# Fitting a helical minibinder to a sulfur carrier protein

A leucine on a surface loop sits in the middle of this binding site, with phenylalanines and glutamates nearby. It belongs to the target, the molybdopterin synthase sulfur carrier subunit from Cyanobacteriota.

Target sequence: MTEPITIVVKLFAAYQEAYQVDQLTWQFPANSPVSCVLDRCLAEHPQLQNWRDLTRFGINLEFVSPQTLLQDGDEVVLIPPVSGG

Starting minibinder, 92 residues: PVEVEERAIAELERLIEEIEEAVRRGDTRRIRRLAKRLSSVVVKSMIRQLIIGRKLTPEEKRRAAELYERLWRIESRAMRVLEFVEELLAAQ

Computed backbone of the complex, before any changes:
């Protein structure tokens, strides 16, 4: 709709393991919700699909709802469920 | 009088900035250490405000309103940062 925005995805735990890097720089259309970040991760790594409803979103060190709109320069963290430890 | 509150604001802001950088670098040990310090500073600040707020007249509260609003905002952010960081560390 408008100019794309650029965000940084800082990867931890299973997401870091899936991508084998510490972070990604991605572009999304303006007005994209943060859930779009997870949608892309799960499309690229379907083995993580069961974590969709258990993953929480962080932007700038705070939890946000999946519907929160991304802003240019946001640092996004995907927090998977705690697995036994 | 206002020096204590301004120092608390500055320290909370600085600690949050340091946590941002530690998360950016993936430095789990530093994140944990800074989170403990942030928790201590914010709790002490909230207790101090509770004690001082009981002693202020309505006029004194009015004169300091902007300062206390700034302090409340940064304390509230600090609490949300702590919640986030605890979950981040637990997922590691």
């Amino acid at each position: 709709m408008t100019e794309p925005i650029t965000i940084v995805v800082k990867l931890f735990a299973a997401y870091q393991e899936a991508y084998q890097v510490d972070q990604l720089t991605w572009q999304f259309p303006a007005n994209s919700p943060v859930s779009c970040v997870l949608d892309r991760c799960l499309a690229e790594h379907p083995q993580l699909q069961n974590w969709r409803d258990l993953t929480r979103f962080g932007i700038n060190l705070e939890f946000v709802s999946p519907q929160t709109l991304l802003q240019d320069g946001d640092e996004v963290v995907l927090i998977p469920p705690v697995s036994g430890g | 009088p206002v020096e204590v509150e301004e120092r608390a604001i500055a320290e909370l802001e600085r600690l949050i900035e340091e946590i941002e950088e530690a998360v950016r670098r993936g430095d789990t040990r530093r994140i944990r250490r800074l989170a403990k310090r942030l928790s201590s500073v914010v709790v002490k600040s909230m207790i101090r405000q509770l004690i001082i707020g009981r002693k202020l007249t309505p006029e004194e509260k009015r004169r300091a309103a902007e300062l206390y609003e700034r302090l409340w905002r940064i304390e509230s952010r600090a609490m949300r940062v702590l919640e986030f960081v605890e979950e981040l560390l637990a997922a590691q």

That leucine, target L61, meets both helix 1 and helix 3 of the binder. Helix 1 also reaches the target's strand residues K10 and E75, while helix 3 runs past target E62 and F63 toward P80 and V82.

All structures and outcomes here are computed rather than measured, with each effect judged by comparing predicted interfaces. Each new design is made from, and ranked against, the best so far, called the working design.

## Helix 3 along the target's L61 loop

The first substitution is R80->A, which removes a binder arginine that lies against target E62 and forms a salt bridge with it. The design ranks about level with the start and is not kept. Alanine has no steady contact, and the binder docks differently, so this comparison says little about the salt bridge's value in the original arrangement.

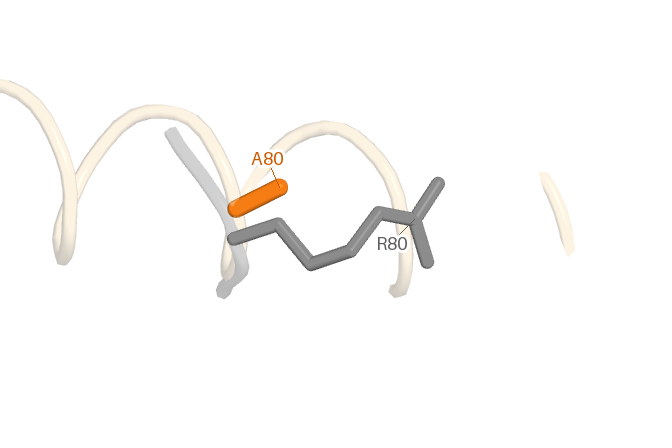
R80->A is shown with the old binder overlaid on the new pose, the old side chain gray and the new orange; target residues, blue in these close-ups, are too distant to appear here. Each close-up shows one of several predicted models, with close polar atoms joined by dashes; the text follows the consensus of the predictions, so the two can differ.

Farther along helix 3, E87->A shortens a glutamate that rests on target F63. This design ranks higher and becomes the working design. Alanine still touches F63, which suggests that a methyl group is enough here and spares the cost of holding a negative charge against an aromatic ring.

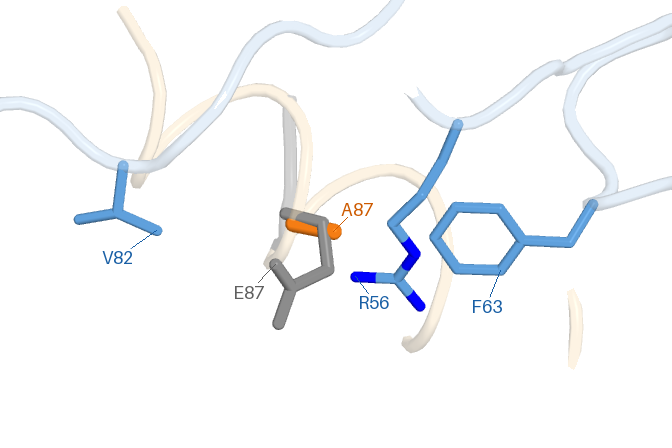
E87->A is shown with target R56, F63 and V82.

Binder E83 also leans on target F63, and E83->I makes it hydrophobic. The result ranks far lower, so E83 stays. Isoleucine only grazes the ring. Its branched side chain may lack glutamate's reach, though that weakened contact hardly explains so large a drop.

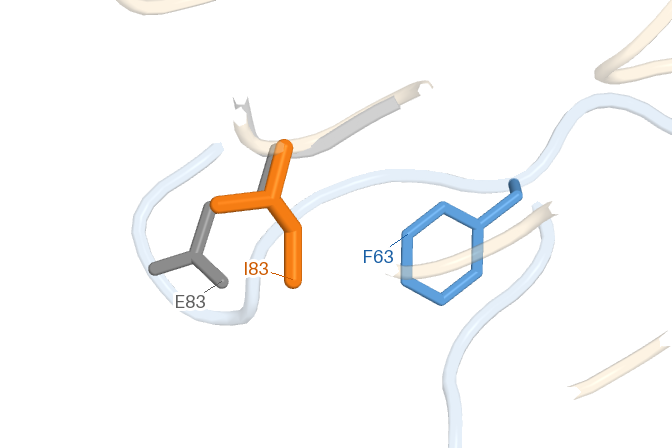
E83->I appears beside target F63, with the old binder overlaid on the new pose.

F84->Y adds a hydroxyl to the binder ring that sits among target G58, L61, E62, F63, V77 and I79. It ranks lower and is set aside. The binder adopts another pose, where tyrosine has no lasting contact. A polar tip is probably hard to accommodate in this largely hydrophobic pocket.

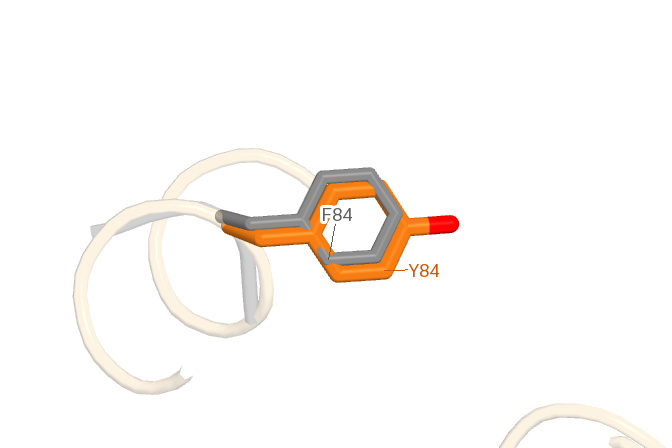
F84->Y is shown with the old binder overlaid on the new pose and no target residue near enough to draw.

## The polar rim around target E75 and E62

On helix 1, R24->E reverses a charge. The arginine forms a salt bridge with target E75, and its backbone hydrogen-bonds to target K10. The design ranks far lower and is dropped. The binder sits differently, and its new glutamate finds no steady partner, plausibly because E75 repels it.

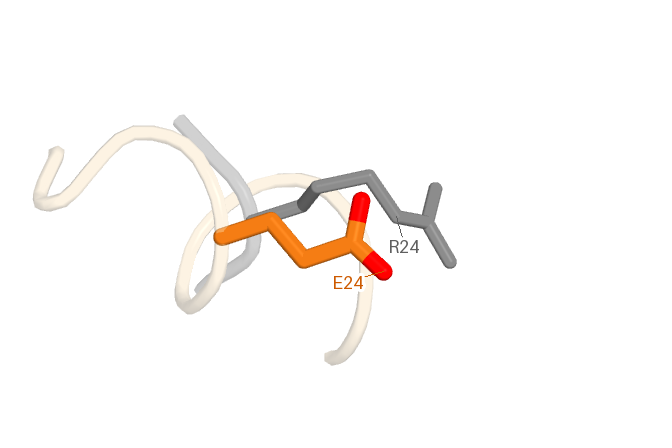
R24->E is shown with the old binder superimposed on the new pose and no target residue in drawing range.

Binder R77 pairs with target E62 and hydrogen-bonds to the backbone of target N60. With R77->K, the ranking is essentially unchanged, and the working design keeps arginine. Lysine merely brushes E62, so the arginine's polar contacts seem to contribute little at this stage.

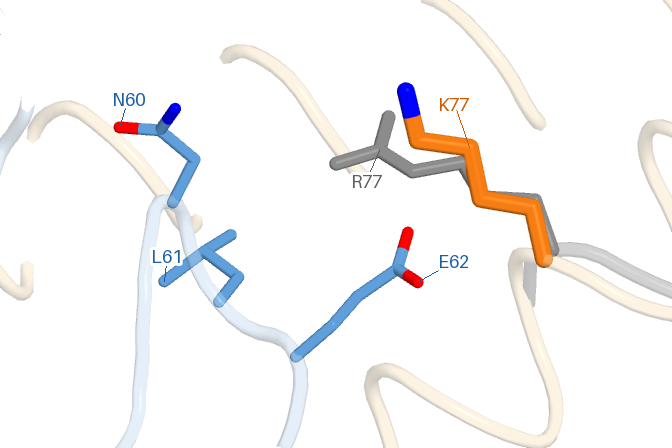
R77->K is shown with target N60, L61 and E62.

E20->R reverses the charge of a helix 1 residue that lies on target L61. The design ranks higher, and R20 is carried forward with A87. Arginine preserves the L61 contact and adds a salt bridge to target E75. Its long stem and positive tip appear well matched to a leucine with an acidic neighbor.

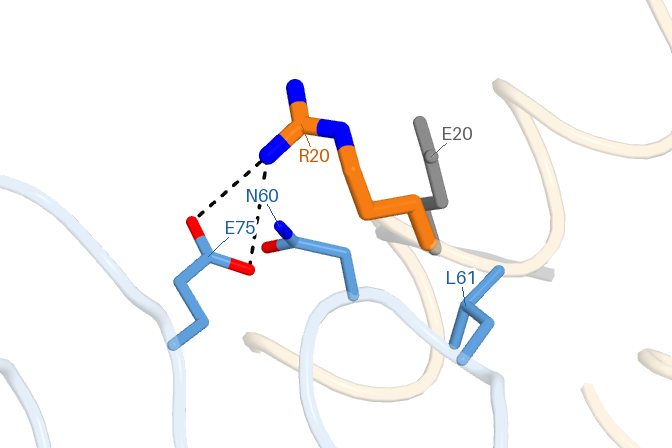
E20->R is shown with target N60, L61 and E75.

## Where both helices meet the target

R77->Y/V81->I changes two helix 3 residues. In the current working design, R77 only skims target E62, while V81 touches target L61. The pair ranks far lower and is discarded. Tyrosine hydrogen-bonds to the backbone and side chain of target N60 and lies against E62, and isoleucine still meets L61. However, packing is lost between binder V23 and target F12, and between binder R80 and target E62. The added bulk may disturb the fit, but neither substitution can be blamed alone.

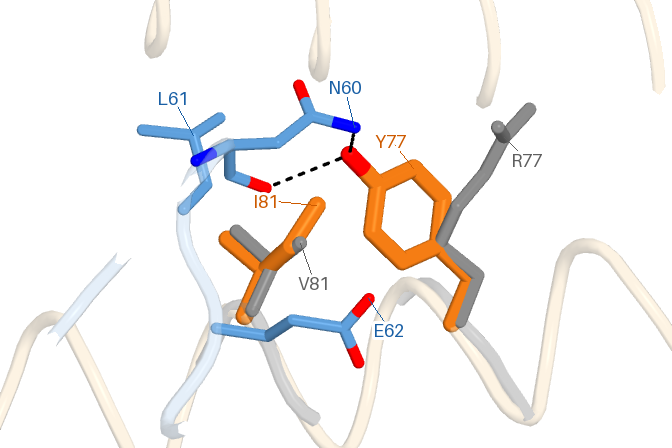
R77->Y/V81->I is shown with target N60, L61 and E62.

R20->K/A91->W alters the binder arginine that spans target L61 and E75, along with an alanine that touches target P80. This design ranks lower, and neither change is kept. Lysine holds L61 but loses the salt bridge, while tryptophan reaches target A13 as well as P80. Binder R77 gains a hydrogen bond to target N60, and binder V23 leaves target F12. Either the lost charge pair or the bulky ring could account for the decline.

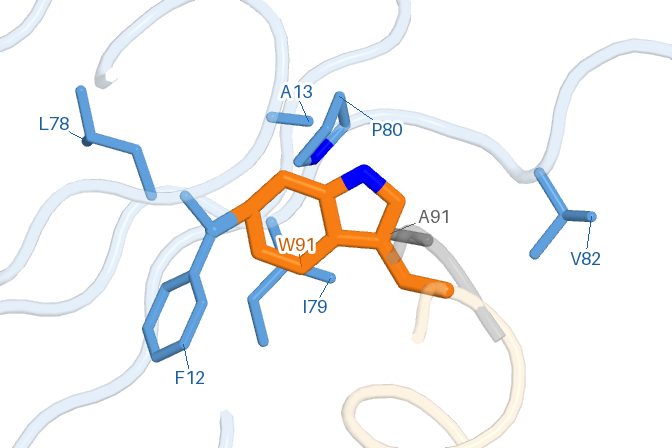
A91->W, one of the paired substitutions, is shown with nearby target residues including F12, A13 and P80.

F84->L puts a smaller, nonaromatic side chain in place of the binder ring lodged between the target's L61 loop and its strand residues V77 and I79. The design ranks far lower and is not retained. The prediction cannot place this binder reliably, so there are no contacts to interpret. Hydrophobic character alone is apparently not enough here.

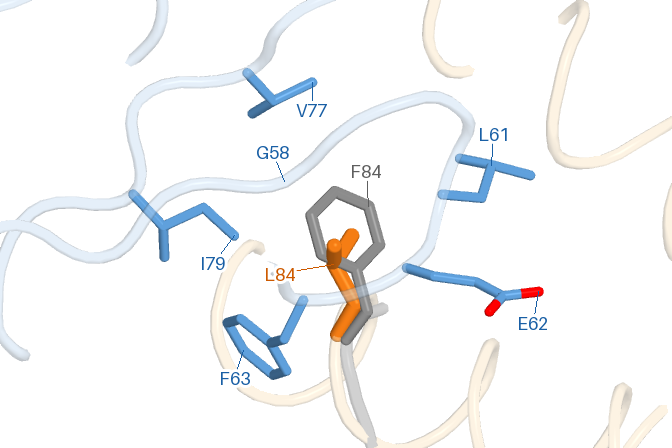
F84->L is shown with target G58, L61, E62, F63, V77 and I79.

R20->L/F84->Y changes that same pocket ring together with the binder arginine that contacts target L61 and E75. The combination ranks far lower, leaving the working design as it was. Leucine keeps L61 but cannot form the salt bridge, and tyrosine occupies the pocket without touching target V77. As the pose shifts, binder V23 loses target F12 and binder R24 loses its backbone bond to target K10. Both substitutions may contribute.

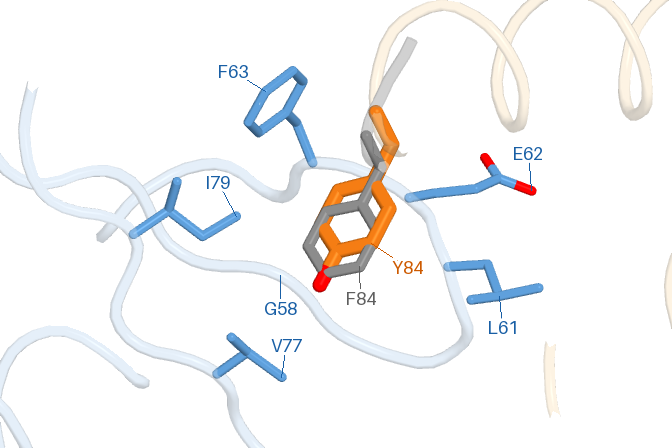
F84->Y, from the paired design, is shown among target G58, L61, E62, F63, V77 and I79.

E17->G/R24->S shortens two helix 1 residues. E17 has no regular target contact, whereas R24 engages target K10 and E75. The design ranks higher, and both substitutions enter the working design. Glycine makes no steady contact either. Serine keeps the backbone bond to K10 and replaces the E75 salt bridge with a hydrogen bond. Binder R77 also gains a hydrogen bond to target N60, while binder V23 loses target F12. A compact donor may suit E75, although the serine's effect cannot be separated from the glycine's.

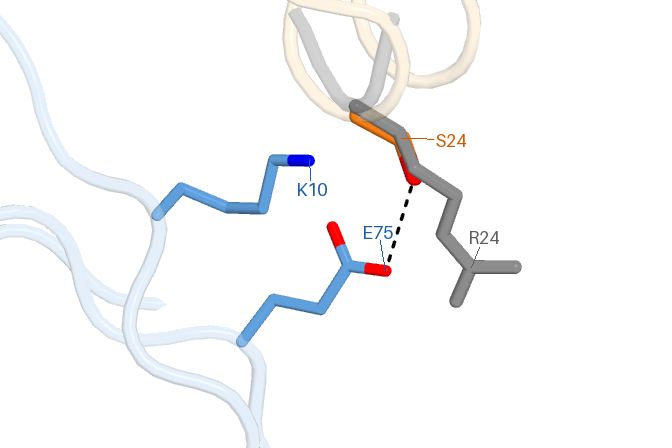
R24->S, from the paired design, is shown with target K10 and E75.

## The helix 3 face over target E62 and F63

R80->M replaces the binder arginine that packs against target E62 and pairs with its charge. The design ranks lower, so arginine remains. Methionine still lies on E62 but is neutral, which suggests that the salt bridge matters in this working design.

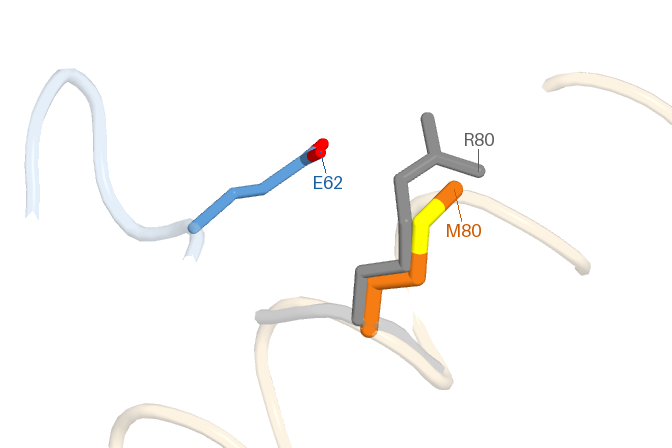
R80->M is shown beside target E62.

F84->Q introduces a flexible amide where the binder's phenyl ring contacts target L61, F63, V77 and their neighbors. It ranks far lower and is rejected. The binder settles into a different pose, with glutamine making no persistent contact. Burying an amide among these mostly nonpolar groups would probably cost hydrogen bonds to water with little in return.

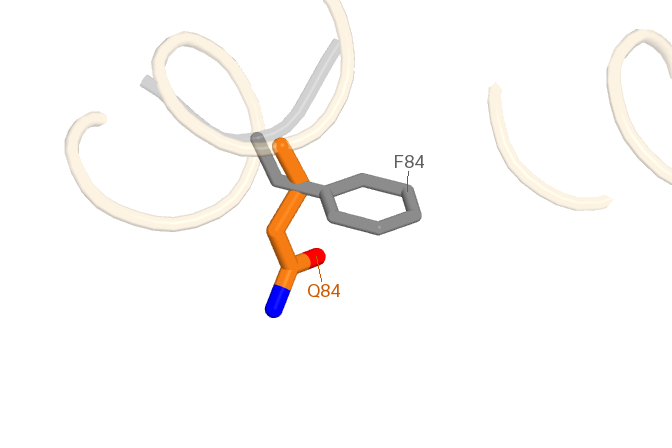
F84->Q is shown with the old binder overlaid on the new pose and no target residue close enough to include.

F84->Y now returns on its own in the updated working design, where phenylalanine fills the same pocket. Here it ranks far lower, and F84 stays. Tyrosine retains the pocket contacts except target V77. Binder L88 also loses target I79, and binder Q92 loses its hydrogen bond to the backbone of target A13. Making room for the hydroxyl may displace the end of helix 3.

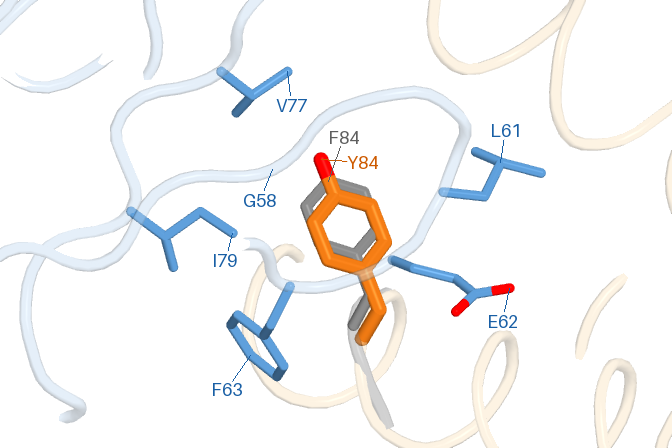
F84->Y is shown with target G58, L61, E62, F63, V77 and I79.

A87->L enlarges the binder alanine that rests on target F63. The leucine design ranks lower and is not carried forward. It touches target R56, I79 and V82 as well as F63, so lost contact cannot explain the result. Crowding is a possible reason, consistent with alanine also outranking the larger glutamate.

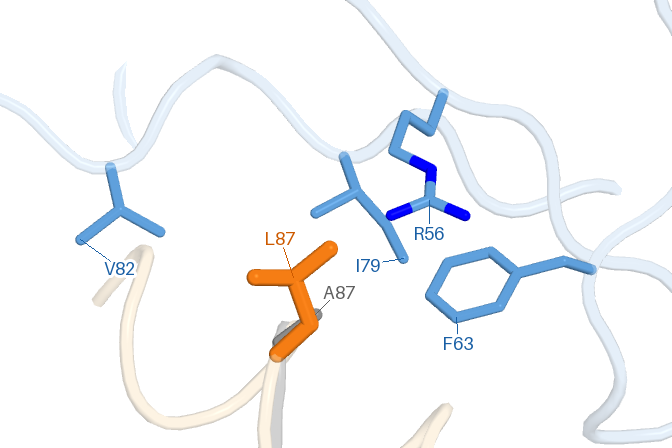
A87->L is shown with target R56, F63, I79 and V82.

R80->A, applied to the present working design, again removes the arginine paired with target E62. This time the design ranks lower, and R80 is retained. Alanine touches E62 without a salt bridge, just as methionine does. The earlier tie involves a different pose, which may mask the value of the charge.

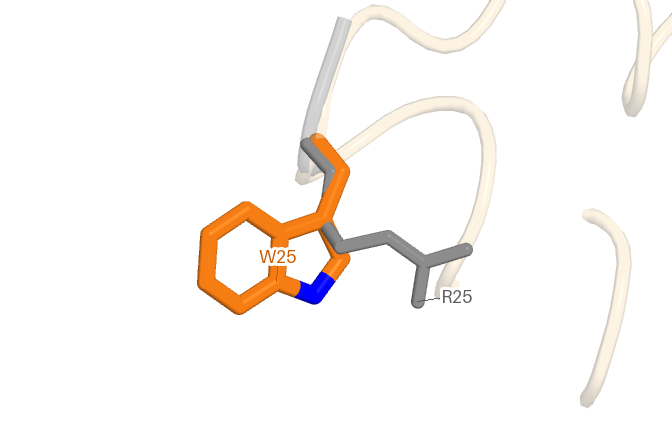
R80->A is shown beside target E62.

## The helix 1 edge and its adjoining loop

R25->W places a large aromatic group where a binder arginine makes glancing contact with target K10. The ranking hardly moves, and the substitution is not adopted. Tryptophan is just as marginal against K10, suggesting that this position lies too far out to matter much.

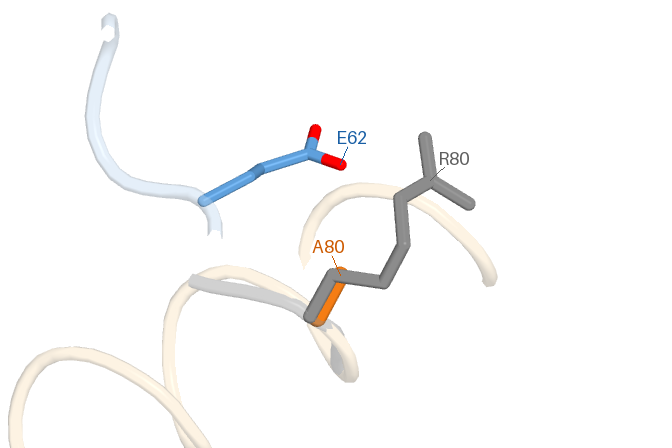
R25->W is shown with no target residue near enough to draw.

In the binder's adjoining loop, G26->A adds a methyl group to a glycine that lightly brushes target F12. The two designs rank about equally, and glycine stays. Alanine does settle against F12, but the small gain in packing may be offset by the loss of glycine's backbone freedom.

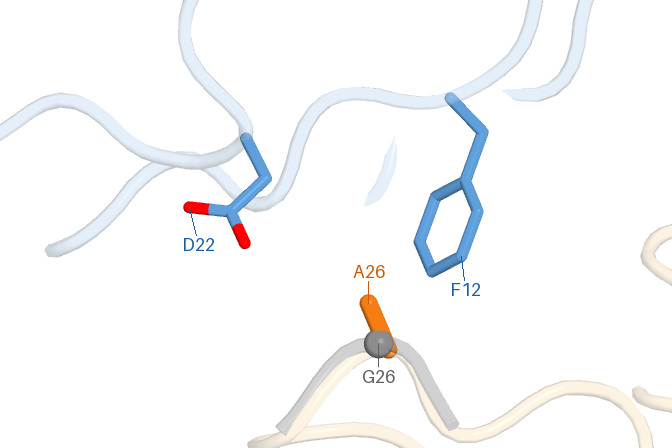
G26->A is shown with target F12 and D22.

## What this surface asks of a binder

The best design overall carries E17->G/E20->R/R24->S/E87->A. It ranks far higher than the start, and its interface is predicted with confidence.

Final sequence: PVEVEERAIAELERLIGEIREAVSRGDTRRIRRLAKRLSSVVVKSMIRQLIIGRKLTPEEKRRAAELYERLWRIESRAMRVLEFVEALLAAQ

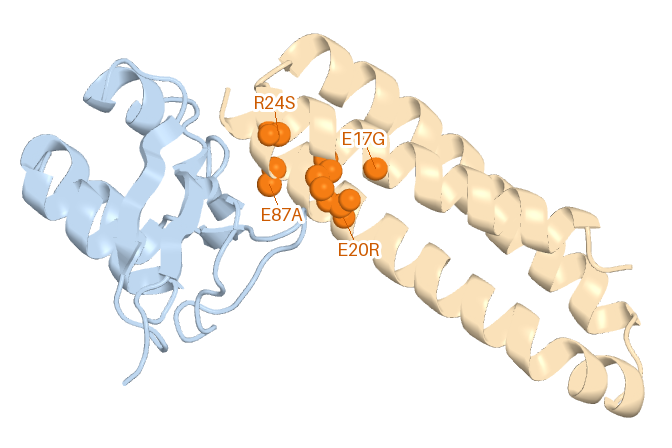
The whole final complex is shown with the target pale blue, the binder pale orange and the side chains that differ from the start as orange spheres.

The predictions favor, above all, phenylalanine at binder position 84, seated among target G58, L61, E62, F63, V77 and I79. Tyrosine, leucine and glutamine all rank lower there. Around that anchor, binder I19, R20, V23 and V81 enclose target L61, while binder L88 covers target F12 and I79. Beside target F63, the preferred binder residues are a small alanine at 87 and glutamate over isoleucine at 83.

At the rim, the predictions favor positive charges or hydrogen-bond donors facing the target's glutamates. Binder R80 pairs with target E62, and binder S24, introduced together with G17, bonds to target E75 and K10. Arginine is preferred at binder position 20, although its modelled polar partner changes from target E75 to N60 in the final complex. Lysine at binder position 77, tryptophan at 25 and alanine at 26 make little difference.

For better predicted binding, avoid a negative charge at binder position 20 or 24, and keep the positive charge at 80. Be wary of extra bulk along helix 3, since the designs that enlarge position 87, position 91, or positions 77 and 81 all gain local contacts and still rank lower.